Substitutions in a nanobody directed at a Deinococcus putative phosphoglycerate mutase

The target was a putative phosphoglycerate mutase from Deinococcus, or possibly one domain of it: MTSSRLLLARHGQTSGNVMGILRGADSRHDELTDEGHAQARTLARQIAALNPEAPRVYASTYTRTQQTAAPVAELLGVPVTILDGIQEIDPGDWRGRPYSDLKTSFDELVGPDDSVSFPGGESQRDVADRFEMALNTVLSQPGTPIIVSHGGALISVLIRLLRAPVVDSWRSDRFAQANAGLTELIRTPSGWAFGTWAKDSEQI

The starting binder was a nanobody (VHH) of 116 residues: QVQLVESGGGLVQPGGRLRLSCAASGFTFSSYAMQWYRQSPGTERELVAAISANGGYTDYGDSVKGRFTISRDNAKTTVYLEMNSLKPEDTATYYCSASKDYSGYWGRGTQVTVSS

Predicted structure:
């Protein structure tokens, strides 16, 4: 039996988010702000309202995803499992640059064959590959996996799962999520589709 | 029309002090994180200081910690950089930046020159 439903969430607000700077692995131990903790509690209620069957909660190796997942797991009565491979995209040489450069200097990241890559870091393909490998194990079991991950990682895996154009999706912010934003995916014969809860609904 | 206008740069001797200002208009200043960056000829821009939208969080580049202080006044829509104990290595064009989500703005910069 395999999972037919997948819930993806971005971690709640951290000190790094409020300063608007790309930090890479320097952010591994960043903690949620007070607002981030409130967002995580709201996320828990939103997920519980979807009444997920046999829920399983996962977080990355980064503190902020674990702190966001904790109230979700507590409300659902399940543990948080640490899942390797779903950590944030490595910005490489862009470490220290402001978020605004992702819009104003985006063409520096564009490569051949519909690719987006951070020099000295990871490409969208690199992240999608490792995230999809992690998902293959999780999705091989019944129930509803709930994955708390990161903005760039979620954009990357959504592009892969929905077979969207890479450059256009990044340039347009098509899959960008708010902090503690929730996305539901439903398995279809041809892959995955957005469920009844989509990123365009009320999200933080 | 969005504008970020830096001021307060100039020539100063080593050990001196300067205060930079960045006046913002044309957007909701209080929802944006603000940063100062600097660039010397032949180098990449580097982070000097950053401050969150409500002013509750700050961060500094390693080379300026303890010498520079970032602050903001949301009522005046202005971010400041107090620069103390200036060194020749601080000579650069200083740029103001505003960031929110995947959006933001850059100022045109103000020159700081530290020379005897």
């Amino acid at each position: 039996m395999t999972s037919s439903r997948l819930l993806l969430a971005r971690h709640g607000q951290t000190s790094g988010n409020v300063m608007g700077i790309l930090r890479g692995a320097d952010s591994r131990h960043d903690e949620l702000t007070d607002e981030g903790h409130a967002q995580a509690r709201t996320l828990a209620r939103q997920i519980a309202a979807l009444n997920p069957e046999a829920p399983r909660v996962y977080a990355s190796t980064y503190t902020r995803t674990q702190q966001t997942a904790a109230p979700v797991a507590e409300l659902l009565g399940v543990p948080v499992t640490i899942l390797d491979g779903i950590q944030e995209i490595d910005p490489g040489d862009w470490r220290g640059r402001p978020y605004s450069d992702l819009k104003t200097s985006f063409d520096e990241l564009v490569g051949p064959d519909d690719s987006v890559s951070f020099p000295g870091g990871e490409s969208q393909r690199d992240v999608a590959d490792r995230f999809e490998m992690a998902l293959n194990t999780v999705l091989s079991q019944p129930g509803t996996p709930i994955i708390v991950s990161h903005g760039g990682a979620l954009i990357s895996v959504l592009i892969r799962l929905l077979r969207a154009p890479v450059v256009d999706s990044w340039r347009s912010d098509r899959f960008a999520q708010a902090n503690a934003g929730l996305t539901e995916l439903i398995r279809t014969p041809s892959g995955w589709a957005f469920g009844t809860w989509a990123k365009d609904s009320e999200q933080i | 029309q969005v504008q970020l206008v830096e001021s307060g740069g100039g020539l100063v001797q080593p050990g001196g002090r300067l205060r930079l200002s960045c006046a913002a208009s044309g957007f909701t200043f209080s929802s944006y994180a603000m940063q100062w960056y600097r660039q010397s000829p032949g180098t990449e821009r580097e982070l000097v200081a950053a401050i969150s939208a409500n002013g509750g969080y700050t961060d500094y580049g390693d080379s300026v910690k303890g010498r520079f202080t970032i602050s903001r006044d949301n009522a005046k829509t202005t971010v400041y950089l107090e620069m103390n104990s200036l060194k020749p290595e601080d000579t650069a064009t200083y740029y103001c930046s505003a960031s929110k989500d995947y959006s933001g703005y850059w100022g045109r910069g103000t020159q700081v020159t530290v020379s005897s």

The site included target residues S15, V18, M19 and I21, which met the binder's CDR1, CDR2 and framework L47 (numbering is sequential along each chain). The binder's framework residues Y37 and W106 lay against target P98, while Y102 of CDR3 reached target L102 and A176. Nothing was measured in the laboratory: all structures and effects on binding were computed predictions. Each step modified the parent sequence, meaning the best design up to that point.

1. The CDR2 substitution D59N was computed to be favorable. Both side chains rested against target M19, and binder A33 gained a contact with target V18. A neutral amide may have suited the nonpolar methionine better than a carboxylate, which is costly to shield from water. N59 was carried forward.

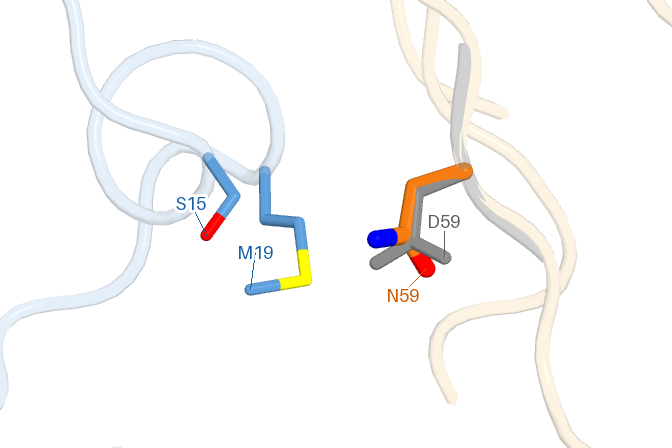
D59N beside target S15 and M19, with the old binder laid onto the new pose (old side chain gray, new one orange, target residues blue). Each close-up shows one of several predicted models, with close polar atoms joined by dashes; a bond that most other predictions lack is treated as absent in the text.

2. K100Y, in CDR3, was expected to enhance affinity greatly. The lysine had no stable partner, whereas the tyrosine lay along the target loop of A176, Q177 and A178 and hydrogen-bonded to the A178 backbone. Binder D101 also gained contacts with target R10 and G151 and a hydrogen bond to the Q177 backbone. The rigid ring probably both covered the loop and helped seat its neighbor. This variant became the parent sequence.

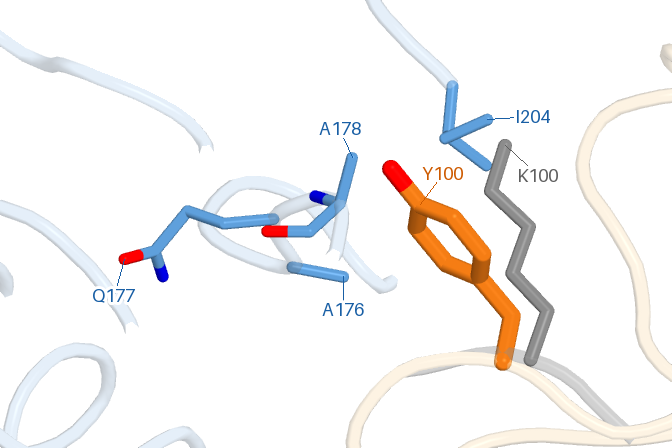
K100Y with target A176, Q177, A178 and I204.

3. Together, S99T and S103L in CDR3 came out ahead in the prediction. Binder S99 had rested on target Y99, while the threonine only grazed that residue and others nearby. At position 103, a hydrogen bond to target D173 gave way to leucine packing against D173 and A176. Binder Y102 gained hydrogen bonds to the target backbone at S172 and F175 but left L22, and binder D101 lost some packing. Added nonpolar contact or a better seated loop may have helped, though neither substitution was tested alone. Both were retained.

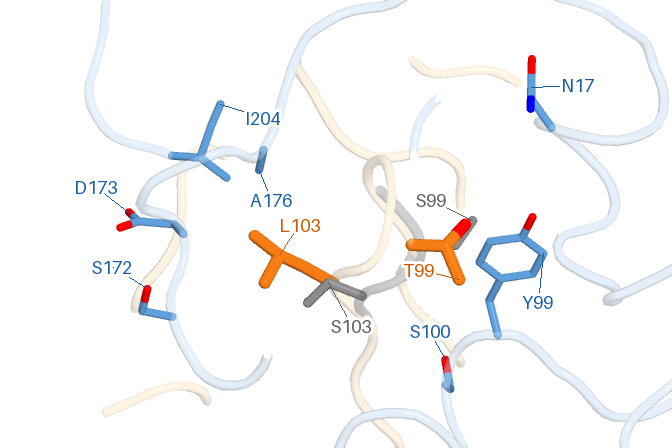
S99T and S103L with target N17, Y99, S100, S172, D173 and A176.

4. Q35T in CDR1, combined with G104F in CDR3, was computed to be strongly unfavorable. In the parent sequence, binder Q35 hydrogen-bonded to the backbone of target V18 and touched M19, while G104 skimmed target Y99, S100 and K103. The variant could not be placed reliably on the target and was discarded. Threonine may have been too short, or phenylalanine too bulky, but their effects could not be separated.

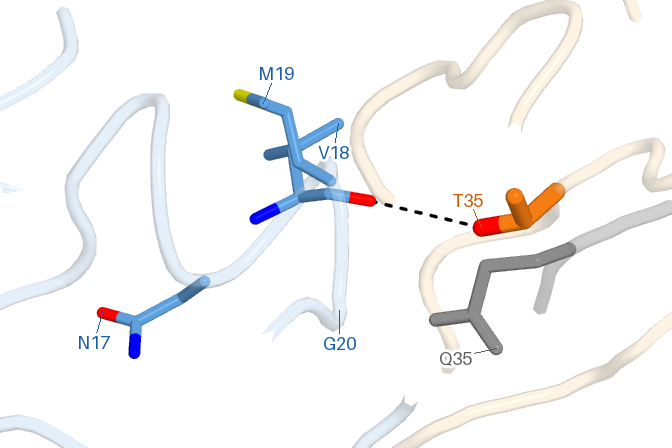
Q35T with target N17, V18, M19 and G20.

5. Q35F alone came out far behind in the prediction and was not kept. No dependable binding arrangement emerged, leaving no new contacts to inspect. A phenyl ring cannot reproduce the glutamine's hydrogen bond to target V18, and its width may also have crowded the site.

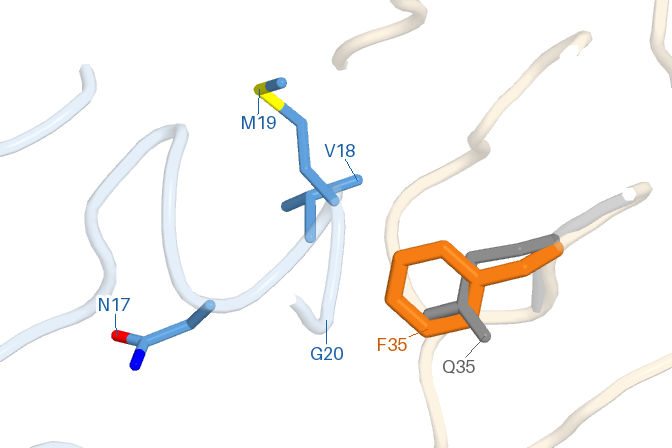
Q35F laid onto the parent pose, beside target N17, V18, M19 and G20.

6. Y102T, in CDR3, was expected to reduce affinity sharply. The tyrosine had contacted target I155, W170, F175 and A176 and hydrogen-bonded to the backbone at S172, F175 and A176. Threonine preserved only the contacts with I155 and W170, suggesting that a hydroxyl was of little use without the ring's reach and surface. Y102 was retained.

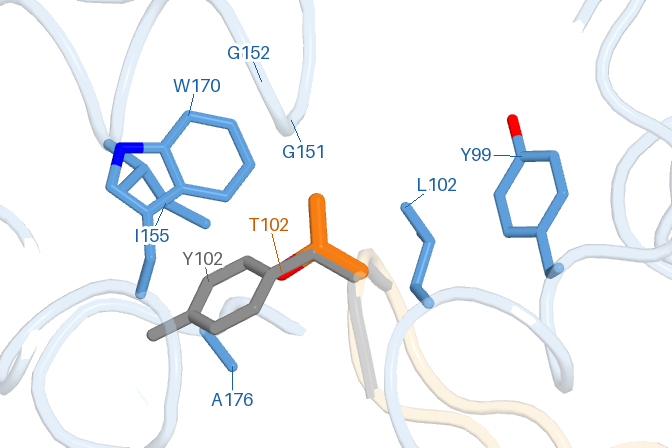
Y102T among target Y99, L102, G151, G152, I155, W170 and A176.

7. The CDR1 substitution Y32W came out about level in the prediction. Either ring leaned on target I204, so the larger indole found no additional partner. Meanwhile, binder Y102 exchanged its interactions with target S172 and F175 for others with L22 and E88, apparently without net benefit. The parent sequence stood.

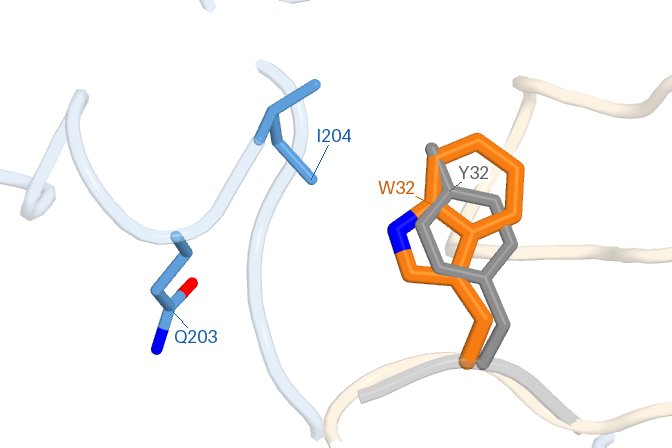
Y32W beside target Q203 and I204.

8. D101G, in CDR3, was computed to be highly unfavorable. The binder's aspartate had formed a salt bridge with target R10 and a hydrogen bond to the Q177 backbone; glycine made only glancing contact with target R10, Y99 and Q177. Binder Y102 also changed partners. The missing charge pair, perhaps with added loop flexibility, was a likely cause, and the variant was dropped.

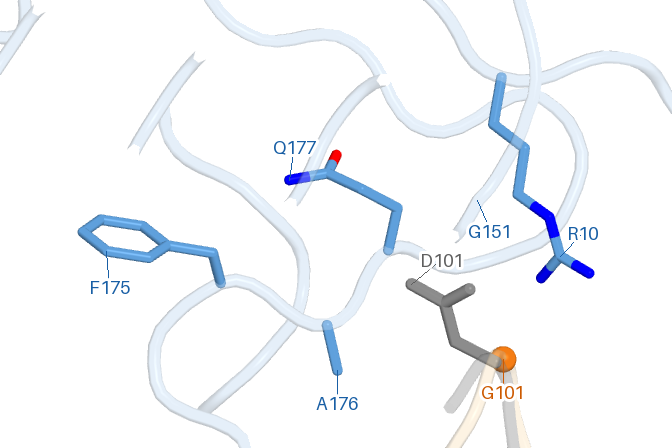
D101G with target R10, G151, F175, A176 and Q177.

9. Y102W was expected to leave affinity essentially unchanged. Tryptophan kept the contacts with target I155 and W170, reached others including L22, I89, L102 and F118, and hydrogen-bonded to E88. It lacked the tyrosine's backbone hydrogen bonds, however, and binder W106 lost contact with target T104. Broader packing seemed merely to offset these losses, and the tyrosine stayed.

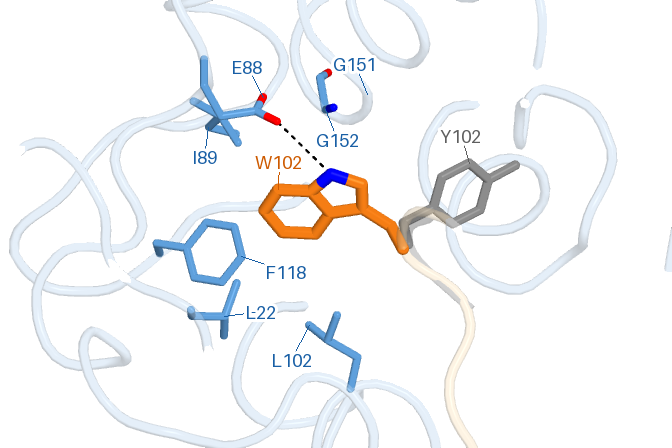
Y102W among target L22, E88, I89, L102, F118, G151 and G152.

10. With Y100T, the design fell far behind in the prediction. Tyrosine had covered target A176, Q177, A178 and I204, whereas threonine only brushed this region and lost the hydrogen bond to A178. Binder Y102 also lost contacts, and new interactions between binder N54 and target E35 did not compensate. The short side chain probably could not span the loop, and Y100 remained.

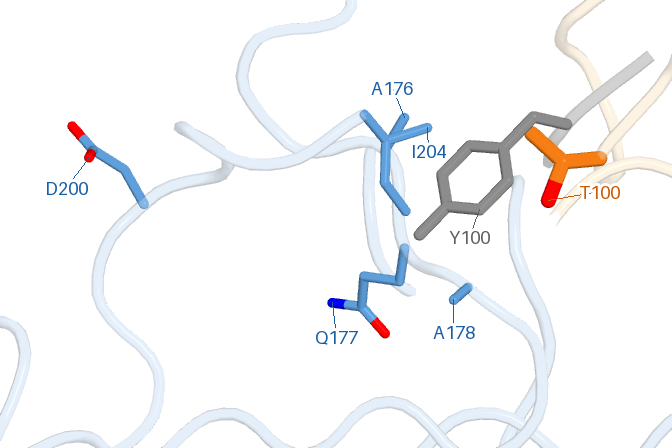
Y100T with target A176, Q177, A178, D200 and I204.

11. The CDR3 pair T99Y and D101N was computed to be very unfavorable. Binder T99 had lightly touched target N17, G20, Y99 and S100, and binder D101 had paired with target R10. The variant yielded no trustworthy model of the complex and was set aside. Crowding at position 99 and loss of charge at position 101 were both plausible causes.

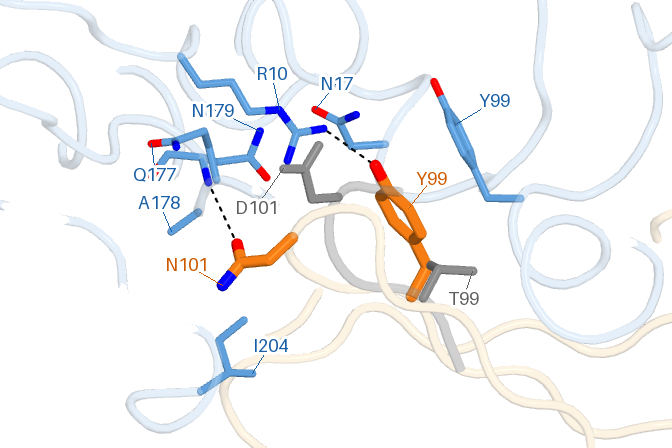
T99Y and D101N with target R10, N17, Y99, Q177 and A178.

12. Y57R in CDR2, together with the reversion Y100K, was expected to reduce affinity greatly. Binder Y57 had lain against target S15, V18 and T33; arginine instead hydrogen-bonded to S15 and touched M19. K100 again found no lasting partner, and the nanobody shifted on the target. Step 2 suggested that losing Y100 contributed, but the arginine's own effect was unresolved. Neither was adopted.

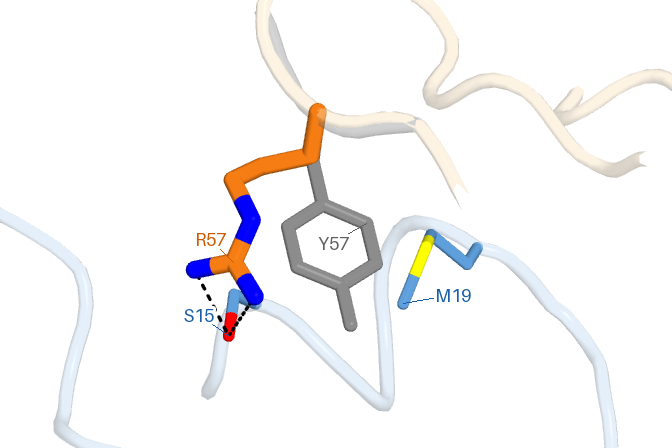
Y57R beside target S15 and M19, with the old binder laid onto the new pose.

13. Y100T with D101T came out far behind in the prediction. Binder T100 had no persistent contact with the loop that tyrosine had covered. T101 kept the hydrogen bond to target Q177 but lost the salt bridge to R10, and binder Y102 rearranged. Either substitution could have contributed, and the parent sequence was unchanged.

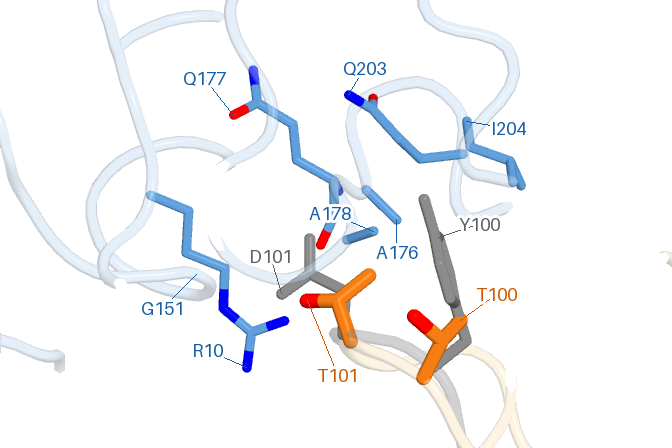
Y100T and D101T with target R10, G151, A176, Q177, A178 and I204.

14. G104K was computed to be strongly unfavorable. Glycine had sat close to target Y99, S100 and K103, and with lysine the nanobody's placement became uncertain. The position may have lacked room for a long side chain or required glycine's backbone freedom; either would also fit the G104F variant of step 4. Glycine was kept.

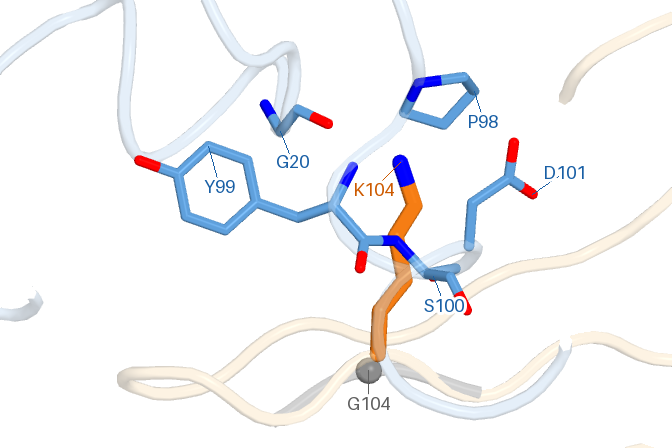
G104K laid onto the parent pose, beside target G20, P98, Y99, S100 and D101.

15. On its own, D101N was expected to reduce affinity markedly. Asparagine touched target Q177 but formed neither the R10 salt bridge nor the backbone hydrogen bond, and binder Y100 lost interactions with target A176, Q177 and A178. Because asparagine nearly matches aspartate in size, charge was the likely requirement, consistent with the glycine and threonine variants. The substitution was rejected.

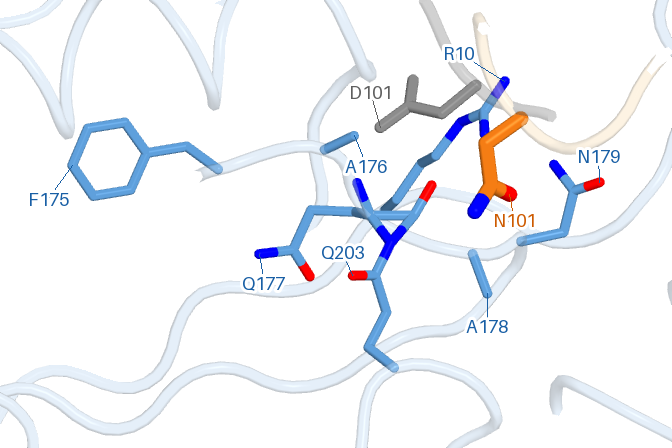
D101N with target R10, F175, A176, Q177, A178 and N179.

The best design overall arose in step 3, carried D59N, S99T, K100Y and S103L, and came out far ahead of the start in the prediction, with a confidently modelled interface: QVQLVESGGGLVQPGGRLRLSCAASGFTFSSYAMQWYRQSPGTERELVAAISANGGYTNYGDSVKGRFTISRDNAKTTVYLEMNSLKPEDTATYYCSATYDYLGYWGRGTQVTVSS

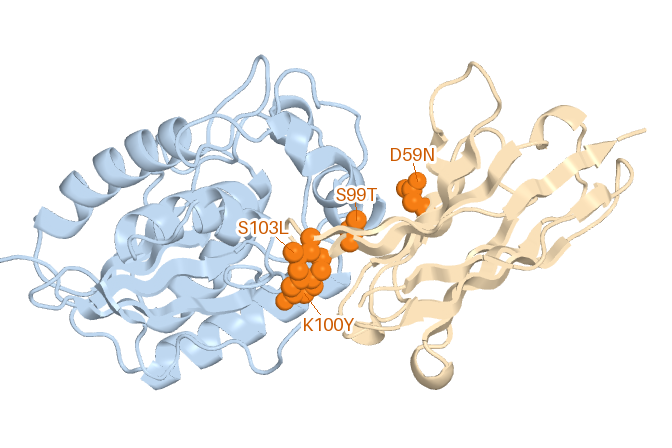
The final complex, with the target pale blue, the binder pale orange and side chains differing from the start as orange spheres.

For this target, the predictions favored a binder built around three adjacent CDR3 residues: tyrosine at 100 along the target's A176 to A178 loop, aspartate at 101 opposite target R10, and a large aromatic, tyrosine or tryptophan, at 102 against target I155 and W170. They also favored glutamine at binder position 35 and neutral asparagine at 59, both beside target M19, and the binder's T99 and L103 as a pair. Framework Y37 and W106 covered target P98 but were never varied. The changes to avoid, by these predictions, were threonine or lysine at binder position 100, loss of the charge at 101, a small side chain at 102, phenylalanine at 35, and a large residue in place of G104.